# Substitutions in a minibinder against BlaI

Target, the regulatory protein BlaI from Porphyromonadaceae: MIQLTEQEEEIMRLVWSVKEPFTVRDVLWKLPTPQLPYTTLASIVKNIESKGYLSSVLNGKTREYKVLISRNQYMKASIRRLVQNYFQGSYSNLVQQFAQEEYLSPKELQELIDLIEEGKK

Starting minibinder, 73 residues in three helices: MIEELKEMLEEIVAQKRGFDPADEALAYILEYLLSLVEELIKKGKDDEEVRRRLSQIEKIAEILRDRVKRREQ

Modelled complex:
């Protein structure tokens, strides 16, 4: 799965909140102020599509988009990428990082491990 | 409460992306786990199980947010 840029991820999070099919205009209405220009937003959406996250069809003059990669799929892939790239593919190394920094108590670490294992199923 | 947690975790990812891979990973893990709780609600799952999972996610998310705040200072 090709990684989204920070800006693309911000936009994709809005995309997951809109009803399918959607247009660039639908996403524009969701933007916080100050809004991006329409043409800038359209370019970002096109890039997200080119990365395989969206598909589109032309309906008259208007391009309509559908989501190919769900929020859940994206989160799982992002977690796997980070663990692979920074923690040698090991969730236990990730958990060890939290323990070394006294970030979580032993009980909280076990709760996190349990949550992660439940999510894999 | 779920929507408030989503917004908090999204902000943490935005702040930590490219800077702290452990915090970034934890934020994504919590977002994913929160989405699973939403699916349980849609399936009509037991309110006790939903409350337990949501409480666990919220507790860890608050710890992460406090850690992020301390590092910003």
């Amino acid at each position: 799965m090709i990684q989204l840029t920070e800006q693309e991820e911000e936009i994709m999070r809005l995309v997951w909140s809109v009803k399918e099919p959607f247009t660039v205009r639908d996403v524009l209405w969701k933007l916080p102020t100050p809004q991006l220009p329409y043409t800038t937003l359209a370019s970002i959406v096109k890039n997200i599509e080119s990365k395989g996250y969206l598909s589109s069809v032309l309906n008259g003059k208007t391009r309509e988009y559908k989501v190919l990669i769900s929020r859940n799929q994206y989160m799982k892939a992002s977690i796997r990428r980070l663990v692979q790239n920074y923690f040698q593919g090991s969730y236990s190394n990730l958990v060890q990082q939290f323990a070394q920094e006294e970030y979580l108590s032993p009980k909280e670490l076990q709760e996190l491990i349990d949550l992660i294992e439940e999510g894999k199923k | 409460m779920i929507e408030e947690l989503k917004e908090m975790l999204e902000e943490i990812v935005a702040q930590k992306r490219g800077f702290d891979p452990a915090d970034e990973a934890l934020a994504y893990i919590l977002e994913y786990l929160l989405s699973l709780v939403e699916e349980l609600i849609k399936k009509g799952k037991d309110d006790e199980e939903v409350r337990r999972r949501l409480s666990q996610i919220e507790k860890i998310a608050e710890i992460l947010r406090d850690r992020v705040k301390r590092r910003e200072q």

The site is mostly helical. Binder helix 2 lies along a nonpolar stretch that includes target Met75, Ile79, Leu82, Phe87, Leu94, Phe98, Leu112 and Ile116. On one side, helix 1 meets target Glu9, Arg13 and Arg71. On the other, helix 3 reaches target Glu101, Glu108 and Glu118.

All structures and binding outcomes here are computed predictions, not measurements. Each candidate is built on and compared with the reference, the best design so far. Substitutions are always in the binder.

## 1. A14G, E24Q, R53A

Binder Ala14 grazes target Glu6, Glu24 rests on target Leu82, and Arg53 forms a salt bridge with target Glu118.

The predicted effect on binding is detrimental. No reliable pose emerges, so new contacts are unknown. Glycine may loosen helix 1, but the substitutions cannot be separated.

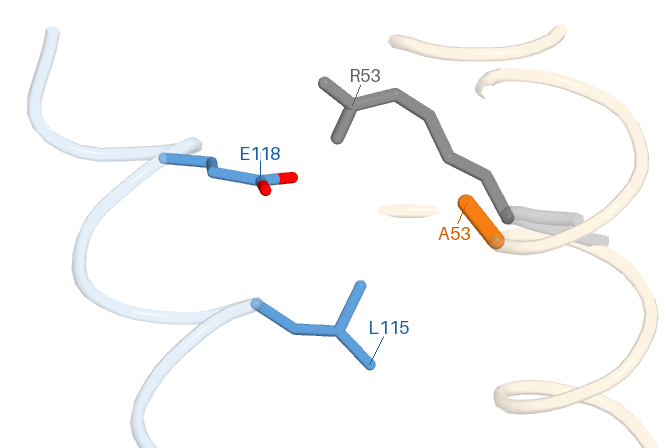
R53A overlaid on the reference pose near target Leu115 and Glu118, with the old side chain gray, the new one orange and target residues blue. In every panel, a dashed line is a polar contact in that particular model; the discussion ignores those that don't recur across predictions.

## 2. Y28Q, I29L, I57V

Binder Tyr28 hydrogen-bonds to target Glu9 and lies against target Met75, Ser78, Ile79 and Leu82. Binder Ile29 touches target Ile79 and Ile116, while Ile57 has no steady partner.

The model expects binding to fall sharply and cannot place the binder with confidence. Glutamine probably cannot replace the ring's broad nonpolar contact.

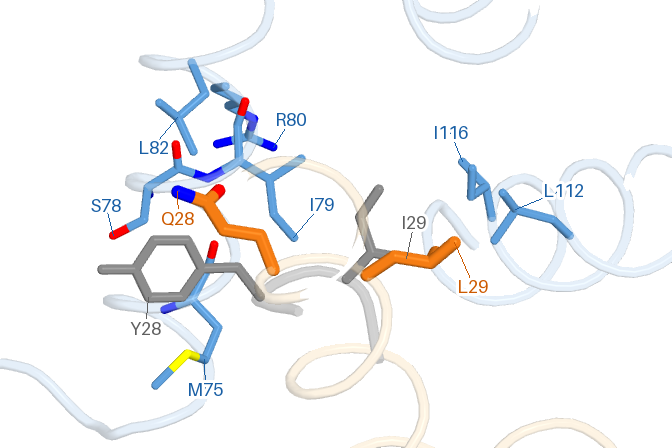
Y28Q and I29L overlaid on the reference pose near target Met75, Ile79, Leu82 and Ile116.

## 3. L33Y, I63V, R67Y

Binder Leu33 touches target Leu115, Ile63 touches target Leu104, and Arg67 pairs with target Glu101 while resting on Tyr103.

Against the reference, this is predicted to be a far poorer binder. Its pose is uncertain, but crowding at position 33 and the lost charge at 67 are plausible causes.

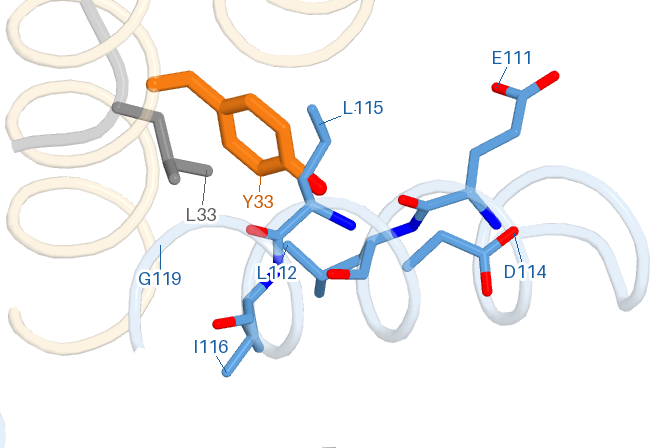
L33Y overlaid on the reference pose near target Leu112, Leu115 and Ile116.

## 4. A25M, E31L, R53Y

Binder Ala25 sits against target Leu82 and Leu94. Binder Glu31 bridges target Arg13 and Arg71 and touches Met75, and Arg53 pairs with target Glu118.

The computed effect is strongly detrimental, leaving no dependable pose. Methionine may be too large for alanine's space, and leucine cannot offset the target's arginines.

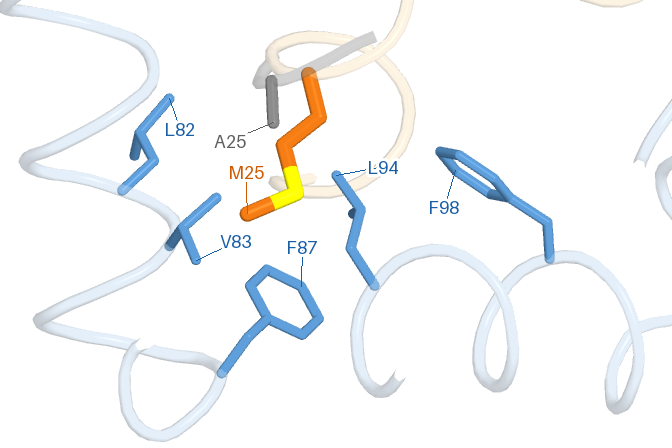
A25M overlaid on the reference pose near target Leu82, Phe87 and Leu94.

## 5. E10N, R67M

Binder Glu10 forms salt bridges with target Arg13 and Arg71. Binder Arg67 pairs with target Glu101 and touches Tyr103.

The model expects binding to fall, and settles on no clear pose. Both replacements are uncharged, which suggests that charge pairing on at least one flank matters.

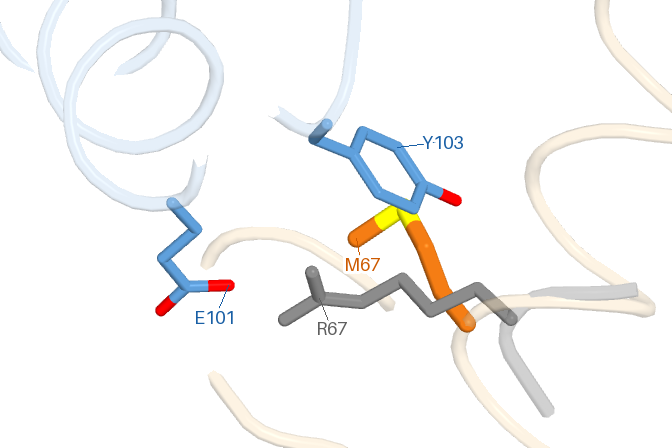
R67M overlaid on the reference pose near target Glu101 and Tyr103.

## 6. V13E, Y28L, K59R

Binder Val13 brushes target Glu9 and Arg13, Tyr28 links target Glu9 to the patch around Ile79, and Lys59 pairs with target Glu108.

The candidate is predicted to be a poorer binder than the reference. No trustworthy contacts are available, though leucine lacks both the ring and the hydroxyl of Tyr28, a likely cost.

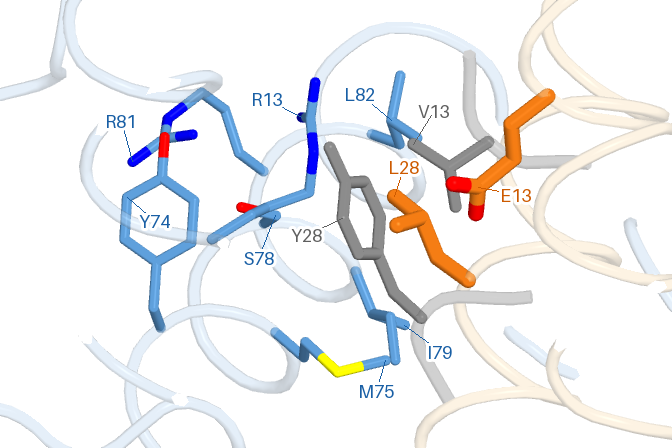
Y28L and V13E with target Arg13, Met75, Ile79 and Leu82.

## 7. I29R, K59N

Binder Ile29 lies against target Ile79 and Ile116, and Lys59 forms a salt bridge with target Glu108.

The predicted effect is strongly detrimental, and the pose is unresolved. Arginine would probably bury a charge among nonpolar side chains, while asparagine gives up the salt bridge.

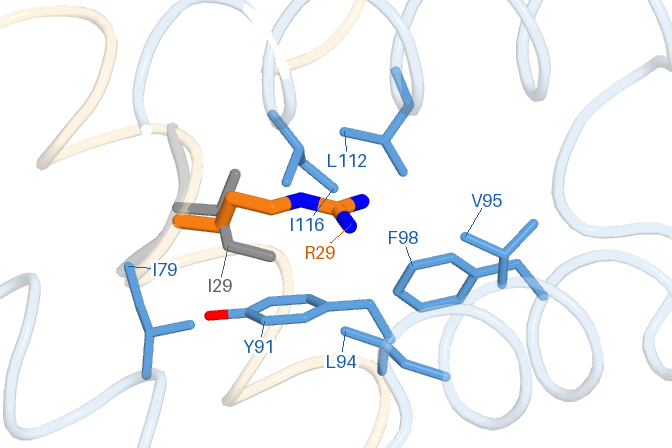
I29R overlaid on the reference pose near target Ile79, Leu94, Leu112 and Ile116.

## 8. I29M, K59R

The same binder residues change: Ile29, on target Ile79 and Ile116, and Lys59, paired with target Glu108.

The model expects binding to rise, and this candidate becomes the reference. Both new residues keep those partners. Binder Tyr32 gains target Ile116, Leu33 gains target Leu112, Arg53 switches from target Glu118 to Glu111, and Leu36 leaves target Gly119. Flexible methionine may let its neighbors settle more closely, although Arg59 could also contribute.

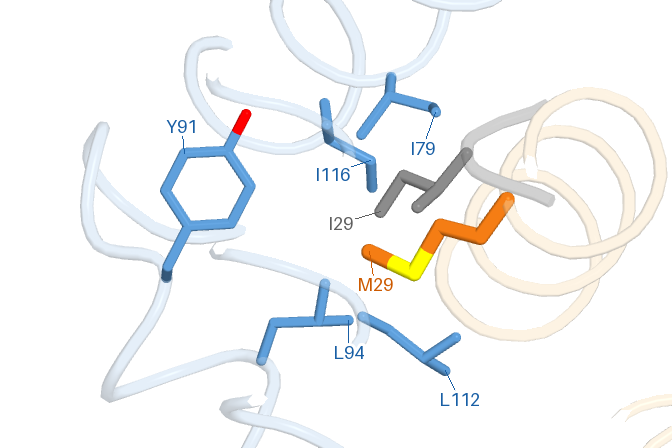
I29M with target Ile79, Leu94, Leu112 and Ile116.

## 9. P21H, M29L, Q56Y

Binder Pro21 touches target Tyr86, Met29 touches target Ile79 and Ile116, and Gln56 now hydrogen-bonds to target Glu111.

These substitutions are predicted to leave a poorer binder. His21 hydrogen-bonds to target Tyr86, Tyr56 does so to the backbone of target Glu108, and Leu29 adds target Leu112. However, the pose shifts, and binder Glu24, Tyr32 and Leu33 lose packing, which may outweigh the new bonds.

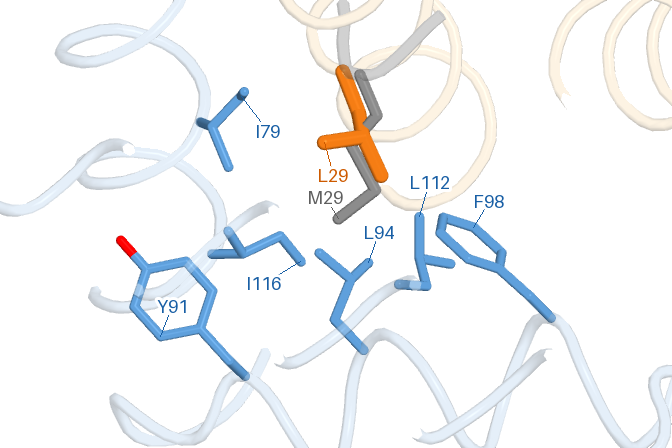
M29L with target Ile79, Leu112 and Ile116.

## 10. S35G, S55A

Binder Ser35 hydrogen-bonds to target Asn72, while Ser55 makes no lasting contact.

The computed effect is about neutral, and the reference stays. Gly35 only grazes target Asn72, and Ala55 remains unengaged. Binder Tyr32 gains target Met75 as Ala25 loses target Leu82. The serine's hydrogen bond appears dispensable.

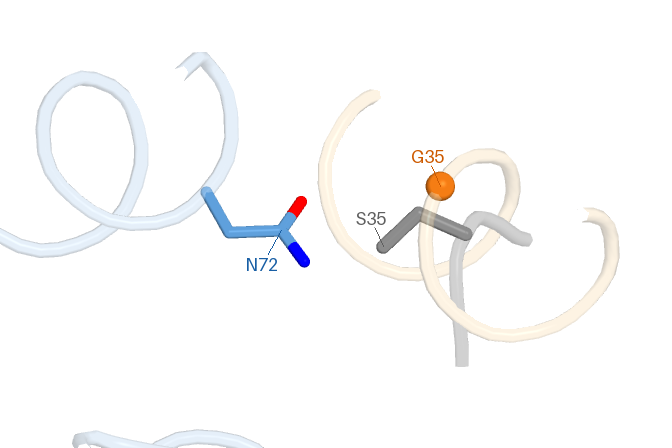
S35G with target Asn72.

## 11. L36E, Q56L, I63G

Binder Leu36 skims target Leu115, Gln56 hydrogen-bonds to target Glu111, and Ile63 rests on target Tyr103.

The model expects binding to rise sharply, and all three substitutions carry forward. Leu56 lies against target Glu108, Glu111 and Leu112, while Glu36 and Gly63 make only glancing contacts. Binder Leu26 gains target Leu109, and Met29 gains target Tyr91 and Leu112. Binder Glu31 and Arg53 lose salt bridges to target Arg71 and Glu111, respectively.

Leucine plausibly extends the nonpolar interface, and less bulk at 63 may allow a closer approach. Neither change is tested alone.

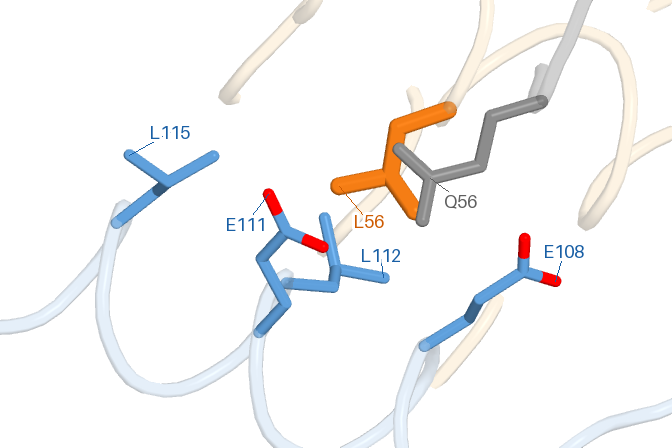
Q56L with target Glu108, Glu111, Leu112 and Leu115.

## 12. S35G, R53M

Binder Ser35 hydrogen-bonds to target Asn72, and Arg53 now leans on target Leu115.

Predicted binding is essentially unchanged, so neither substitution is kept. Met53 retains the Leu115 contact, suggesting that charge matters little there. Gly35 gives up the bond to target Asn72, but binder Glu36 forms one and may compensate.

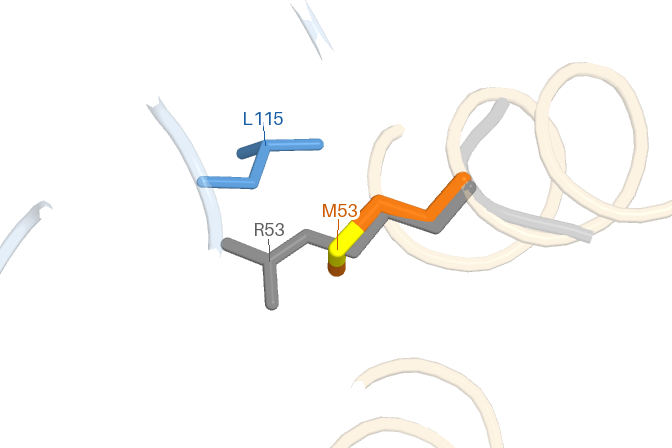
R53M with target Leu115.

## 13. A22P, L64V, R70L

Binder Ala22 nestles against target Phe87, Gln97 and Phe98. Binder Leu64 brushes target Leu104, and Arg70 pairs with target Glu101.

The predicted effect is strongly detrimental. Pro22 keeps only target Phe87, Val64 has no steady partner, and Leu70 merely skims target Tyr103. Lost packing and the missing salt bridge probably outweigh the contacts that helix 1 gains.

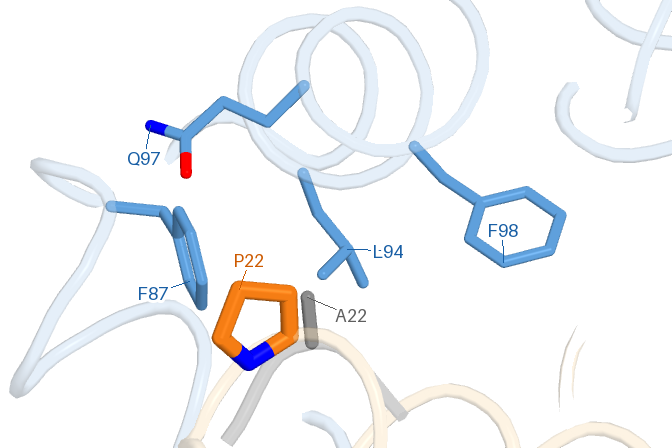
A22P with target Phe87, Gln97 and Phe98.

## 14. D23E, E36L, K45R

Binder Asp23 grazes target Phe98, Glu36 grazes target Asn72 and Leu115, and loop residue Lys45 has no stable contact.

The model expects binding to rise, making this the new reference. The restored Leu36 sits on target Gly119, whereas Glu23 and Arg45 only brush the target. Binder Glu24, Tyr28 and Leu30 gain target Leu82, Tyr74 and Leu112, respectively, while Met29 loses target Tyr91. Broader packing along helix 2 may explain the improvement, with no single substitution isolated.

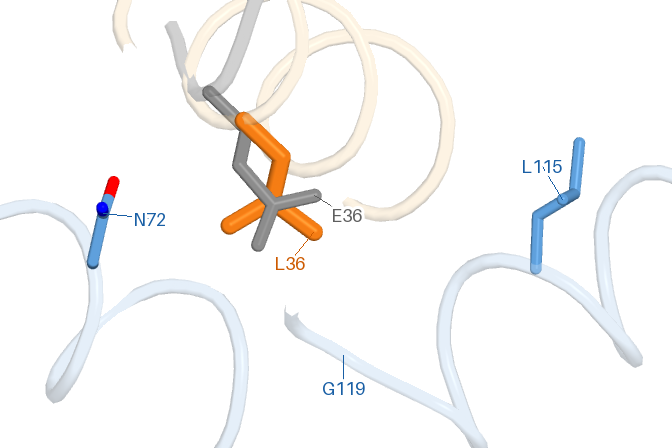
E36L with target Asn72, Leu115 and Gly119.

## 15. E24Q, K43A

Binder Glu24 rests on target Leu82, and Lys43 has no regular partner.

The candidate is predicted to bind about as well as the reference, which is retained. Gln24 touches Leu82 more lightly, Ala43 stays unengaged, and binder Glu31 loses the bridge to target Arg71 that the reference has regained. Neither replaced charge seems important.

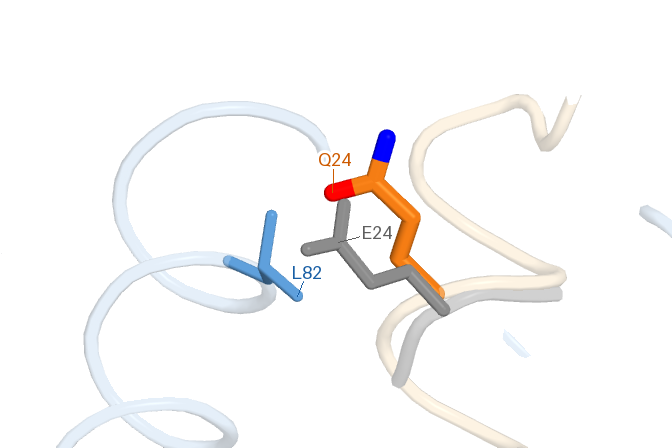
E24Q with target Leu82.

## 16. E49D, L64F, R70F

Binder Glu49 skims target Leu115, Leu64 skims target Leu104, and Arg70 forms a salt bridge with target Glu101.

The computed effect is detrimental. Phe64 settles on target Tyr103, but Asp49 and Phe70 find no steady partners, and binder Glu24, Leu26 and Glu31 lose contacts. Added aromatic packing apparently fails to repay these losses and the missing Arg70 bridge.

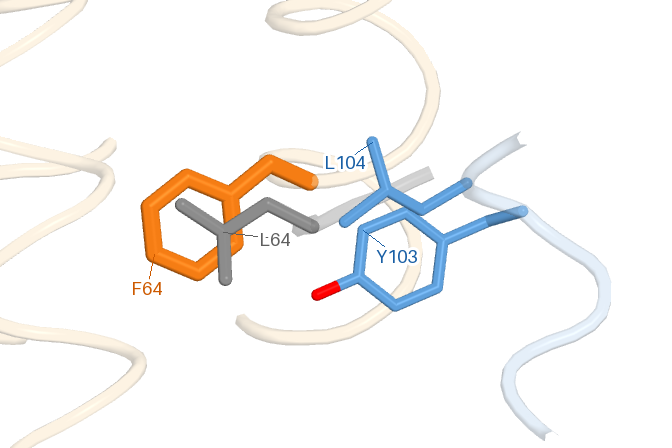
L64F with target Tyr103 and Leu104.

## 17. E23Y, E31Q, E39L

Binder Glu23 brushes target Phe98, Glu31 bridges target Arg13 and Arg71 while touching Met75, and Glu39 hydrogen-bonds to target Asn72.

The model expects binding to fall steeply. Tyr23 lies on target Phe98 and hydrogen-bonds to Glu101, but Gln31 keeps only target Met75, and Leu39 disengages. Binder Lys16 also loses a bridge to target Glu9. Glutamine preserves size but removes charge, so position 31 is a plausible source of the drop.

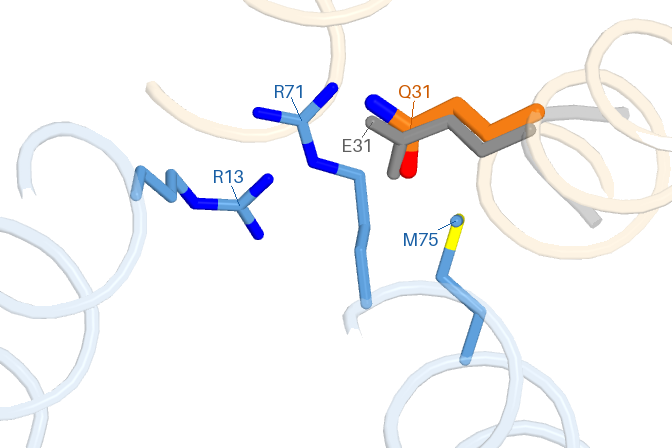
E31Q with target Arg13, Arg71 and Met75.

## 18. E24Q, L33P, G63A

Binder Glu24 touches target Leu82, Leu33 lies against target Leu112 and Leu115, and Gly63 grazes target Tyr103 and Leu104.

Against the reference, this is predicted to be a much poorer binder. Gln24 loosens from target Leu82, Pro33 trades target Leu115 for Ile116, and Ala63 meets target Leu104. Binder Pro21, Ala22 and Leu26 lose contacts. Proline lacks a backbone NH and probably distorts helix 2.

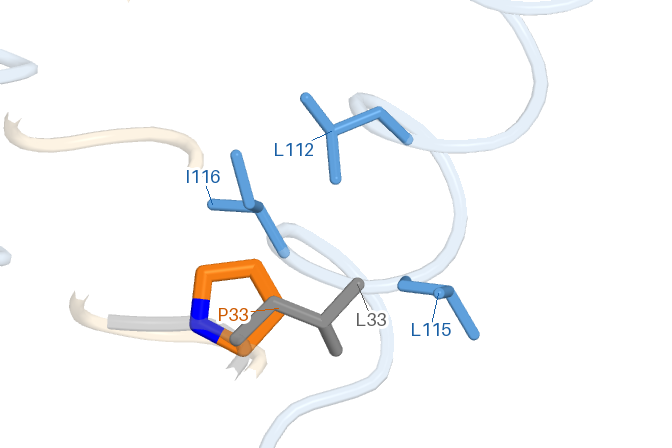
L33P with target Leu112, Leu115 and Ile116.

## The resulting design

The best design overall is candidate 14: MIEELKEMLEEIVAQKRGFDPAEEALAYMLEYLLSLVEELIKKGRDDEEVRRRLSLIERIAEGLRDRVKRREQ

It differs from the start by D23E, I29M, K45R, Q56L, K59R and I63G. It is predicted to bind far better, with a confidently modelled interface.

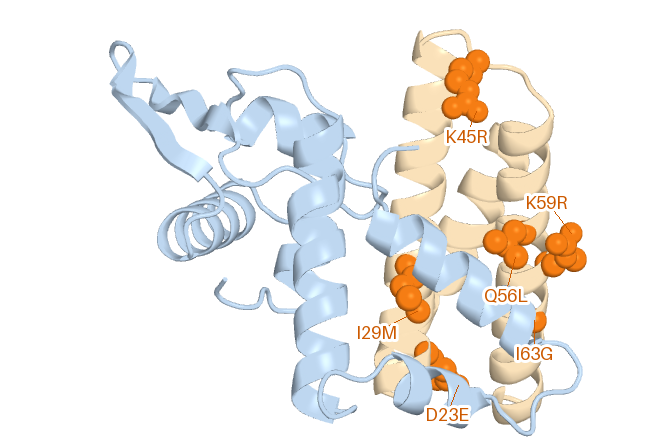
The whole final complex, with the target pale blue, the binder pale orange and side chains that differ from the start as orange spheres.

## What BlaI wants from a binder

Because the substitutions come in groups, preferences at single positions are inferences. The predictions favor an intact helix 2 with a closely fitted, largely nonpolar face. That means small residues at binder positions 22 and 25, tyrosine at 28 against target Glu9 and Ile79, and flexible methionine at 29. Binder Tyr32 and leucines at 26, 30, 33 and 36 continue this surface, and Leu56 and Ile60 extend it around target Leu112.

On the flanks, the predictions favor complementary charge: glutamate at binder position 31 for target Arg13 and Arg71, arginine at 59 for target Glu108, and arginines at 67 and 70 for target Glu101. Binder positions 24, 35, 43, 53 and 55 tolerate some change, and glycine is acceptable at 63.

The predictions disfavor proline at 22 or 33, bulk at 25, charge at 29, loss of the ring at 28, and uncharged replacements at 31, 67 or 70.